# Side Chains at Work on a TusA-Family Sulfurtransferase: An Antibody Case Study

The surface covered by this antibody is mixed. Exposed strand residues form a largely greasy face, the loop at the chain's start runs along one side, and a helix with the turn after it borders the other. Charged and polar groups dot the margins. The target is a TusA-family sulfurtransferase from Betaproteobacteria, one of a family of small proteins known for relaying sulfur within the cell.

Target sequence: MIEANLVVDASNKTCPLPVLYAKKALQTLSVNDTLLIICTDLKAEDDLKNFCKKKGHLYVSGELKDDKLFIILKKC

Starting antibody, heavy-chain and light-chain variable domains: VH: QVQLVQSGAEVKKPGASVKVSCRASGYILKDDASSWVRQAPGQGLEWMGWIHPSLSLEDYSQKLQGRVTMTTDTSTNTVYMELRTLQSDDTAVYYCARGGLRTFDEDDGRGMDVWGQGTTVTVSS VL: DVVMTQSPLSLPVTLGQPASISCRSSQSLLDGDGNNYLNWFQQGPGQSPRRLIYKASNRASGVPDRFSGSGSGTDFTLKISRVEAEDVGVYYCMQDRLLRLTFGGGTKVEIK

Folding the sequences together gives this model.
């Protein structure tokens, strides 16, 4: 079950694009909304965690499935 | 021309399963979400779920979770909806539609803009 | 899930007169981008639904300009400026603010 407000496809994108996409998408959301971002670059997980810590957003979860990393972020 | 064509009407007994097909032409089905919506006789529209093949992503309505499965065959540009353990209140017209998944950077004008003709599924003993 | 409530349930209209349909959501459909994620659909007798309005106020391609949508947050309205015979049918609002979509219960428009 997917509890998100918006999906970002960052498949086949490498640093810094997954963070840039997440940043732009979060700007369109309201506080407490959630974003599902799909990544294939596994380094994106740590980059997004660091981005969330730095900007005050919440890294909710990350799941690897079918060689894709499904990451949920919450706008705070 | 963008078009969705669905399989023909089905009559089923309670406890059976049904698999409805929806073939797309005029666009590449795997690059967009496909939604399924049903309508019981005299009732309103009920969203069942969507599937996006290229994103490996699907979600279903809470009511139908565990009974519905959506799949695709990209070689035939077709999406399928399977509903299991049918009961009489599953009698409805089942529609497929293009879109229904909101993604960042997508064309704003496309959500559920093209609909299939509907498939009547009758569940009776 | 977001609950969508439409009123009236039935709307008898006179040809050539305006019509107005209301939709209310259980939570705000306004997003941080300034858009309201509310759609309107029309279903004629025996027909598949067709989309009329997206993002509360944008007419879909091929939809006549007598249809207009308005509203923000939790309250939305579909207006038909001059009802024509072909406008009979059931109208549904739908929210796509969340990934799990929900429809309103419908408003039947009929000629009196």
């Amino acid at each position: 079950m997917i509890e998100a407000n918006l999906v970002v496809d960052a498949s086949n994108k490498t640093c810094p694009l997954p963070v840039l996409y997440a940043k732009k998408a979060l700007q369109t959301l309201s506080v407490n909304d959630t974003l599902l971002i799909i990544c294939t670059d596994l380094k994106a997980e740590d980059d997004l965690k660091n981005f969330c810590k730095k900007k005050g957003h919440l890294y909710v979860s990350g799941e690897l499935k079918d060689d894709k990393l499904f990451i949920i972020l919450k706008k705070c | 021309q963008v078009q969705l064509v669905q399989s023909g009407a089905e009559v089923k007994k309670p406890g059976a399963s049904v698999k409805v097909s929806c073939r797309a032409s005029g666009y590449i089905l795997k690059d967009d979400a496909s939604s399924w919506v049903r309508q019981a006789p005299g009732q309103g529209l009920e969203w069942m779920g969507w599937i996006h093949p290229s994103l490996s992503l699907e979600d279903y309505s809470q009511k139908l979770q565990g009974r519905v499965t959506m799949t695709t065959d990209t070689s035939t540009n077709t999406v399928y909806m399977e509903l299991r353990t049918l009961q009489s209140d599953d009698t409805a017209v089942y529609y497929c539609a293009r879109g229904g998944l909101r993604t960042f950077d997508e064309d704003d004008g496309r959500g559920m803009d093209v609909w299939g003709q509907g498939t009547t599924v009758t569940v009776s003993s | 899930d977001v609950v969508m409530t439409q009123s009236p349930l039935s709307l008898p209209v006179t040809l050539g007169q305006p019509a107005s349909i209301s939709c209310r959501s259980s939570q705000s459909l306004l997003d941080g981008d300034g858009n309201n994620y509310l759609n309107w659909f029309q279903q004629g007798p025996g027909q598949s639904p067709r989309r009329l309005i997206y993002k509360a106020s944008n007419r879909a391609s091929g939809v006549p300009d007598r249809f207009s949508g308005s509203g923000s947050g939790t309250d939305f309205t579909l207006k038909i400026s001059r009802v024509e015979a072909e406008d009979v049918g059931v109208y549904y609002c739908m929210q796509d603010r969340l990934l799990r979509l929900t429809f309103g219960g419908g408003t039947k428009v009929e000629i009196k």

Residues are numbered sequentially along each chain, not by an antibody scheme. Every structure and every binding outcome below is computed by a model; none is measured.

In the starting model, heavy-chain Leu57 lies among target Ile2, Val7, Leu36 and Phe70, while heavy-chain Phe104 reaches target Leu6, Val8, Lys24 and Ala25. The light chain covers the helix end and nearby loops, around target Thr28, Leu29 and Ser30, and also meets target Ala4 and Asn5. Each variant below is compared with the running best, which at first is this starting antibody.

## Light-chain D31L

Light-chain Asp31, in the first light-chain loop, touches target Leu29 and sits close to target Asp33, another negative charge. The mutation puts leucine there.

The binder bearing D31L is predicted to outperform the running best, and it becomes the new running best. Leu31 makes only light contact with target Thr28 and Leu29. Relief from the repulsion between two acidic groups is a likely reason for the gain.

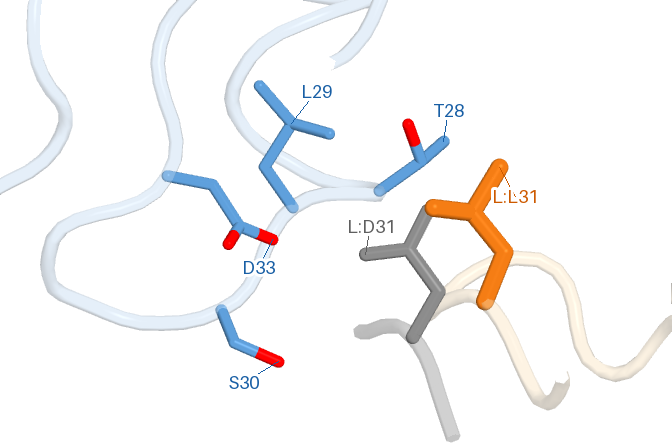
Light-chain D31L beside target Thr28, Leu29, Ser30 and Asp33, with the old side chain in gray, the new one in orange and the target's residues in blue. The close-ups each come from a single predicted structure, whose polar contacts are dashed; the discussion ignores those that don't recur across predictions.

## Heavy-chain F104L / light-chain R97S

Heavy-chain Phe104, in the third heavy-chain loop, covers target Leu6, Val8, Lys24 and Ala25, and its backbone pairs with that of target Val7. Light-chain Arg97 forms a salt bridge with target Asp33. The variant changes them to leucine and serine.

Here F104L/R97S is predicted to keep binding steady, so the running best stays as it was. Leu104 keeps the backbone pairing and most of the side-chain contacts but loses target Leu6. Ser97 gives up the salt bridge, and its backbone hydrogen-bonds to target Asn5 instead. The two effects may be small or may offset each other; the pair cannot tell us which.

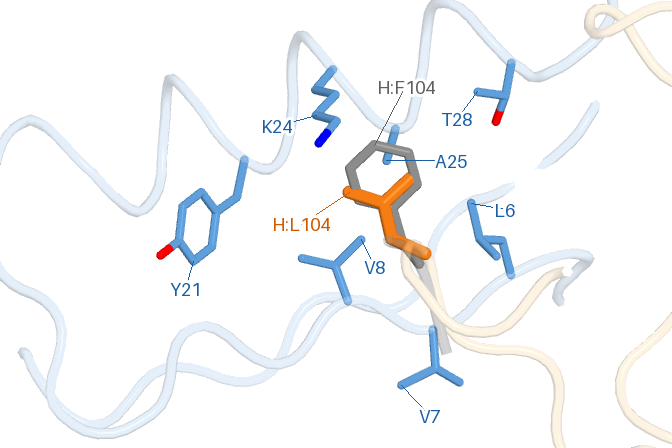
Heavy-chain F104L near target Leu6, Val8, Lys24 and Ala25.

## Heavy-chain T103V

Heavy-chain Thr103 neighbors Phe104 and rests against target Val7. The mutation replaces its hydroxyl group with a methyl, keeping the size almost unchanged.

Predicted binding strength for the T103V variant seems higher than for the running best, and the mutation is carried forward. Val103 still meets target Val7. A fully apolar side chain probably suits this greasy neighbor better than threonine does.

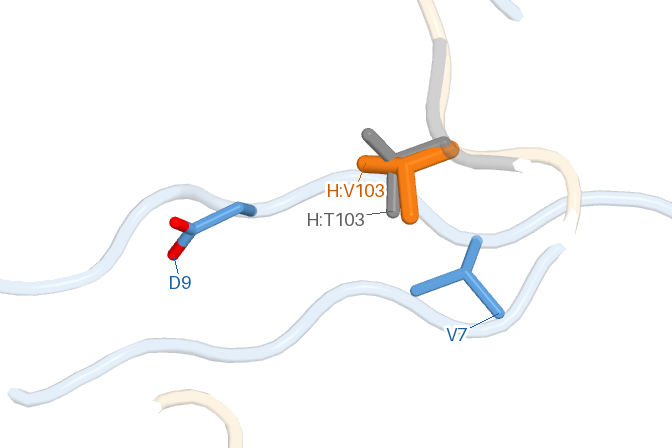
Heavy-chain T103V with target Val7 and Asp9.

## Heavy-chain F104G / light-chain L99G

Heavy-chain Phe104 again has its contacts with target Leu6, Val8, Lys24 and Ala25. Light-chain Leu99, in the third light-chain loop, lies against target Ala4, Asn5 and Val7. This variant turns both into glycine.

On the prediction, I'd call F104G/L99G a clear loser for binding the target, by a large margin, and the running best is kept. The model cannot place either glycine with confidence. Losing two apolar side chains at once likely strips away much buried surface, though the blame cannot be divided between them.

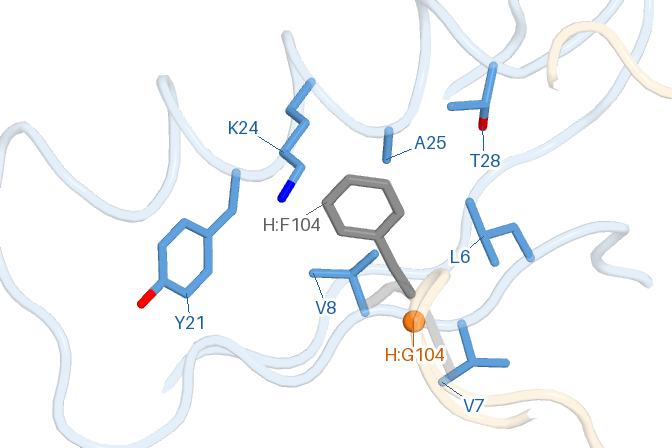
Heavy-chain F104G near target Leu6, Val8, Lys24 and Ala25.

## Light-chain L31Y

Light-chain Leu31, now part of the running best, touches target Leu29. The mutation swaps it for the larger, aromatic tyrosine.

The binder bearing L31Y is predicted to underperform the running best, and the mutation is dropped. Tyr31 actually touches more of the target: Leu6, Thr28 and Leu29. Meanwhile, neighboring light-chain Gly32 loses its backbone hydrogen bond to target Ser30. The ring may simply be too bulky here, but the contacts alone do not settle it.

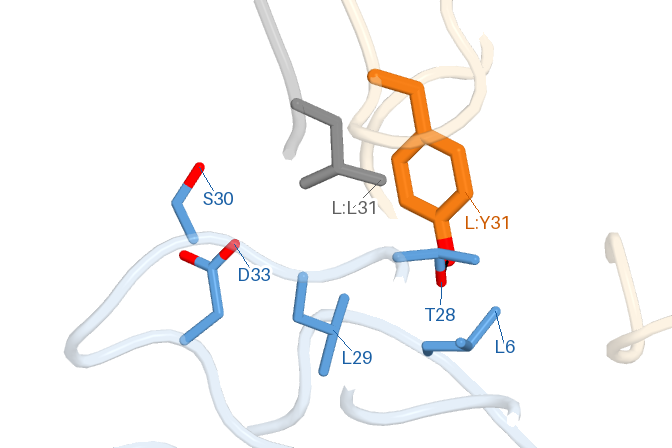
Light-chain L31Y beside target Leu6, Thr28 and Leu29.

## Heavy-chain L55F / light-chain G32F

Heavy-chain Leu55, in the second heavy-chain loop, meets target Asp9 and Ile38. Light-chain Gly32 uses its backbone to bond with the backbone of target Thr28 and with target Ser30. Both become phenylalanine.

Here L55F/G32F is predicted to lower binding by a large margin, and the running best stands. Phe55 keeps the old contacts and adds target Val7. Phe32 retains the Thr28 pairing but not the bond to Ser30, and heavy-chain Ser56 loses its hydrogen bond to target Lys68. Added bulk at one or both sites is a plausible cause, but the variant does not separate them.

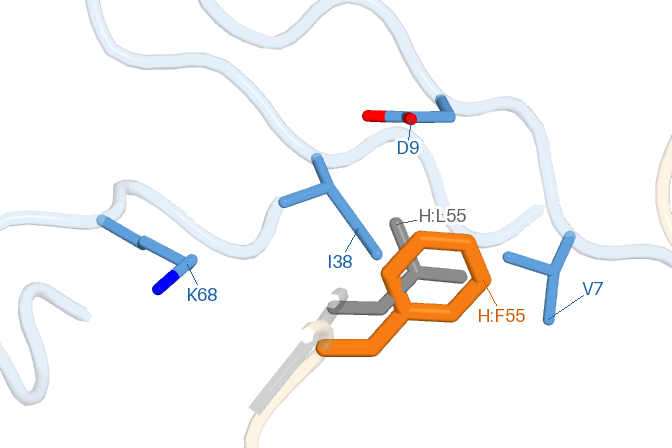
Heavy-chain L55F with target Val7, Asp9 and Ile38.

## Heavy-chain L57E / light-chain G32A

Heavy-chain Leu57 sits in the greasy patch formed by target Ile2, Val7, Leu36, Ile38 and Phe70. Light-chain Gly32 makes the backbone bonds just described. The variant introduces glutamate at the first position and alanine at the second.

Predicted binding strength for the L57E/G32A variant seems far lower than for the running best, which remains in place. Glu57 gains a salt bridge with target Lys65, but of the greasy patch it still touches only Phe70. Ala32 keeps the Thr28 pairing and loses the bond to Ser30. A charge set among apolar residues is a likely contributor, with the share due to G32A unknown.

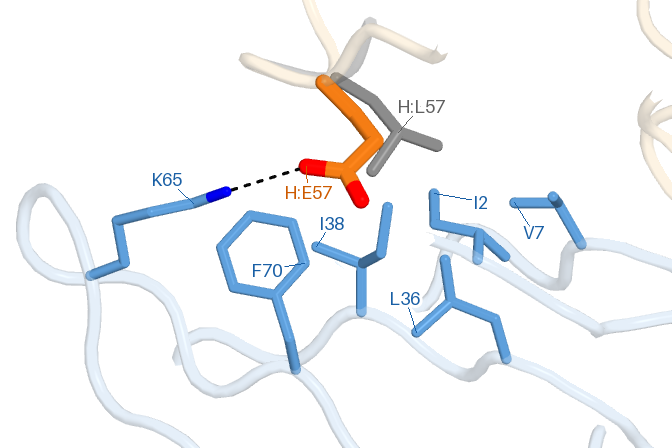
Heavy-chain L57E among target Ile2, Val7, Leu36, Ile38, Lys65 and Phe70.

## Heavy-chain D105Q

Heavy-chain Asp105 follows Phe104 in the third loop and has no steady contact with the target. The mutation exchanges its acid for a neutral amide.

On the prediction, I'd call D105Q neutral for binding the target, and the running best does not change. Gln105 grazes target Lys24, and the bond from light-chain Gly32 to target Ser30 disappears. A residue this loosely engaged probably has little to gain or lose.

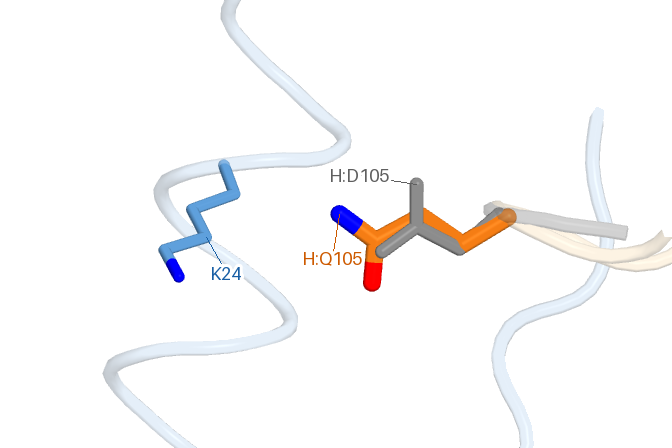
Heavy-chain D105Q near target Lys24.

## Light-chain L31I

Light-chain Leu31 rests on target Leu29. The mutation to isoleucine moves a branch of the side chain without changing its size or its apolar character.

The binder bearing L31I is predicted to perform like the running best, which is retained. Ile31 keeps the contact with target Leu29. Two apolar side chains of equal size are likely interchangeable at this spot.

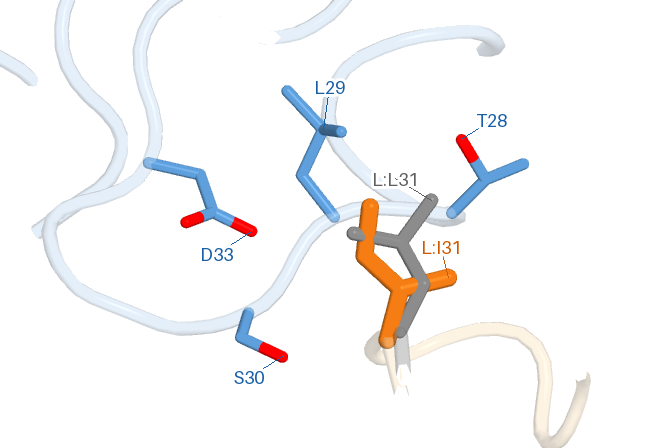
Light-chain L31I beside target Thr28, Leu29, Ser30 and Asp33.

## Heavy-chain H52R / heavy-chain F104W

Heavy-chain His52, in the second loop, has no steady contact with the target. Heavy-chain Phe104 holds target Leu6, Val8, Lys24 and Ala25. The variant places arginine at 52 and tryptophan at 104.

Here H52R/F104W is predicted to raise binding, and both mutations enter the running best. Arg52 still has no steady contact. Trp104 keeps everything Phe104 touched and adds target Tyr21, so its larger aromatic surface may account for the gain. That remains an inference, since neither mutation is tested alone.

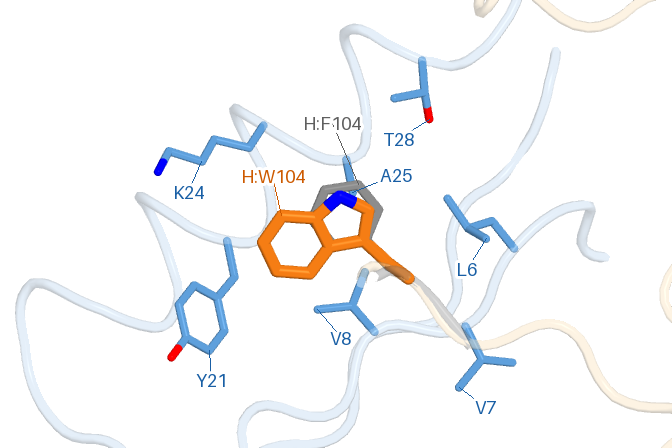
Heavy-chain F104W with target Leu6, Val8, Tyr21, Lys24 and Ala25.

## Light-chain D33Y

Light-chain Asp33 lies against target Thr28 and pairs with it backbone to backbone. The mutation replaces a small acid with a large aromatic residue.

Predicted binding strength for the D33Y variant seems level with the running best, which is left as it was. Tyr33 touches target Thr28 only lightly, and the backbone pairing is gone. Light-chain Leu99 picks up target Ile2, which may compensate.

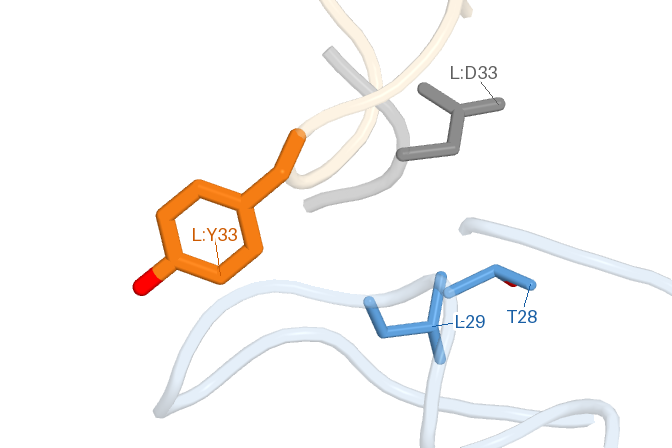
Light-chain D33Y near target Thr28 and Leu29.

## Heavy-chain V103M

Heavy-chain Val103 rests against target Val7. The mutation to methionine keeps the position apolar but makes the side chain longer and more flexible.

On the prediction, I'd call V103M a loser for binding the target, and valine stays. Met103 still reaches target Val7, while heavy-chain Asp59 loses its side-chain hydrogen bond to the backbone of target Ile2. The extra length probably fits less well than compact valine.

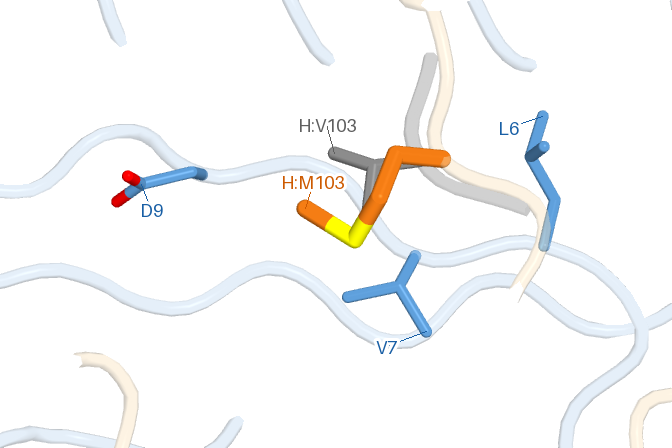
Heavy-chain V103M with target Leu6, Val7 and Asp9.

## Heavy-chain S56G

Heavy-chain Ser56, in the second loop, hydrogen-bonds to target Lys68. The mutation to glycine removes its side chain.

The binder bearing S56G is predicted to perform like the running best, and the serine is kept. Gly56 brushes target Lys68 and Phe70, while the backbone of heavy-chain Ser54 now bonds to Lys68. That substitute polar contact may offset the loss.

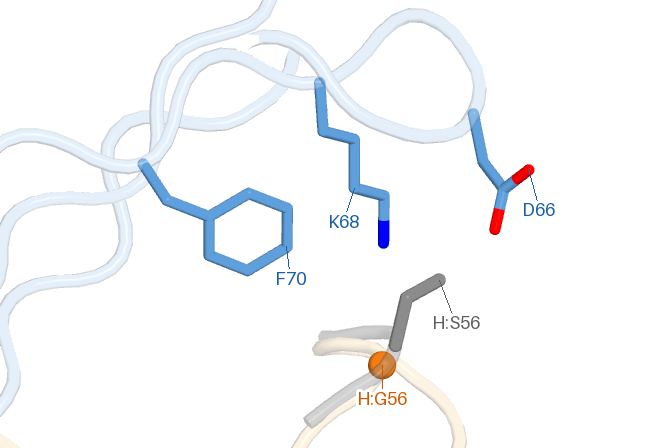
Heavy-chain S56G near target Asp66, Lys68 and Phe70.

## Light-chain L31D

Light-chain Leu31 touches target Leu29. The mutation restores the aspartate of the starting antibody, now alongside the other changes carried forward.

Here L31D is predicted to keep binding steady, and leucine remains in the running best. Asp31 lightly touches target Thr28 and Ser30. It is no longer modelled close to target Asp33, so the charge clash seen at the start may be avoided.

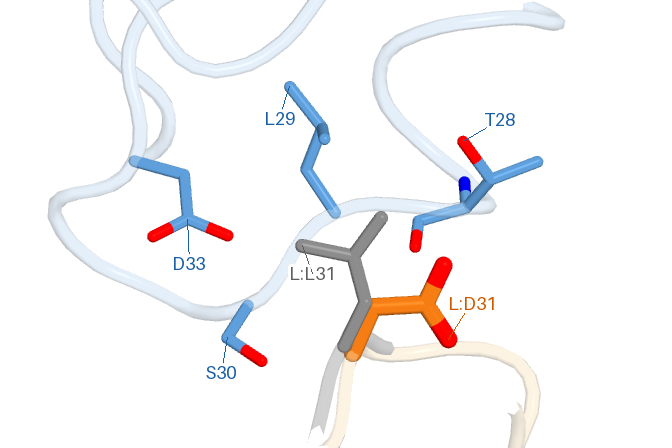
Light-chain L31D beside target Thr28, Leu29, Ser30 and Asp33.

## Heavy-chain L57W

Heavy-chain Leu57 fills the patch between target Val7, Leu36, Ile38 and Phe70. The mutation installs tryptophan, apolar for the most part but much larger.

Predicted binding strength for the L57W variant seems lower than for the running best, so leucine is kept. Trp57 loses target Ile38, and heavy-chain Asp59 loses its contacts with target Ile2. A new salt bridge between heavy-chain Glu58 and target Lys65 does not make up for this. The ring system is probably too large for the space leucine fills.

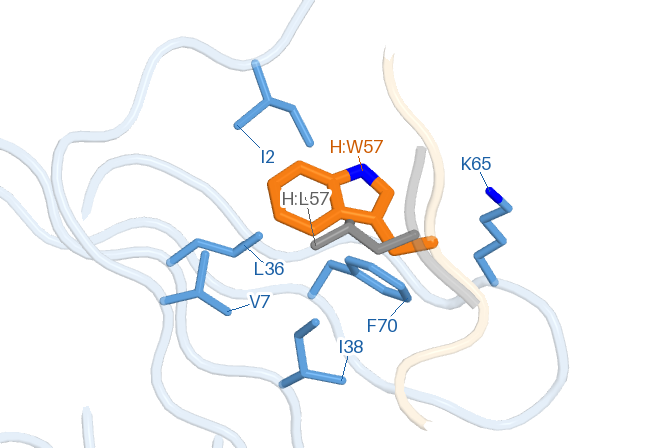
Heavy-chain L57W among target Ile2, Val7, Leu36, Ile38, Lys65 and Phe70.

## The best design

The overall best is the variant that combines light-chain D31L with heavy-chain T103V, H52R and F104W. It is predicted to bind far better than the starting antibody.

Final antibody, heavy-chain and light-chain variable domains: VH: QVQLVQSGAEVKKPGASVKVSCRASGYILKDDASSWVRQAPGQGLEWMGWIRPSLSLEDYSQKLQGRVTMTTDTSTNTVYMELRTLQSDDTAVYYCARGGLRVWDEDDGRGMDVWGQGTTVTVSS VL: DVVMTQSPLSLPVTLGQPASISCRSSQSLLLGDGNNYLNWFQQGPGQSPRRLIYKASNRASGVPDRFSGSGSGTDFTLKISRVEAEDVGVYYCMQDRLLRLTFGGGTKVEIK

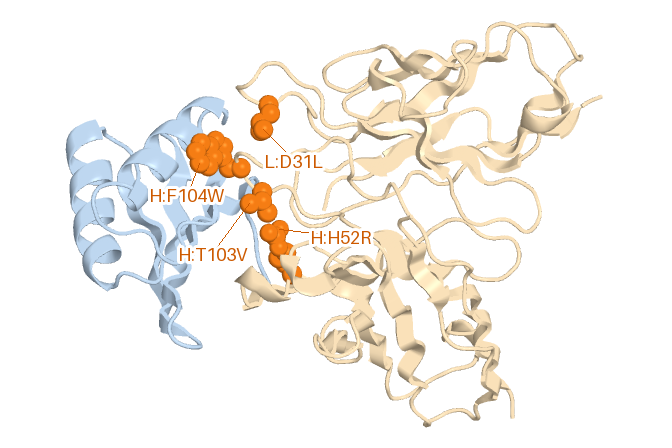
The whole final complex, with the target in pale blue, the binder in pale orange and the side chains that differ from the start as orange spheres.

## What this target wants from a binder

The predictions favor an apolar core fitted closely to the target's strands. At heavy-chain 57, facing target Val7, Leu36, Ile38 and Phe70, they favor leucine: tryptophan does worse, and glutamate does far worse, though alongside G32A. At heavy-chain 103, against target Val7, compact apolar valine is favored over both polar threonine and longer methionine.

Heavy-chain 104 appears to want a large aromatic side chain reaching target Leu6, Val8, Tyr21, Lys24 and Ala25. The evidence is suggestive, because every change there came with another. Tryptophan appears in a better pair, leucine in a neutral one and glycine in a far worse one. That last pair also leaves the value of light-chain Leu99 likely but unproven.

At light-chain 31, leucine and isoleucine serve equally well and tyrosine is disfavored. Aspartate is worse than leucine in the starting antibody but equal to it later, so the surroundings matter. Light-chain Gly32 is best left alone, as both variants that alter it fall far behind, although each carries a second mutation. The same caution applies to enlarging heavy-chain Leu55.

Other positions look forgiving: heavy-chain 56 and 105 and light-chain 33 each accept the one change tried. In short, the predictions favor filling the greasy center with well-sized apolar groups, and they warn against charge or excess bulk there, and against acid held close to target Asp33.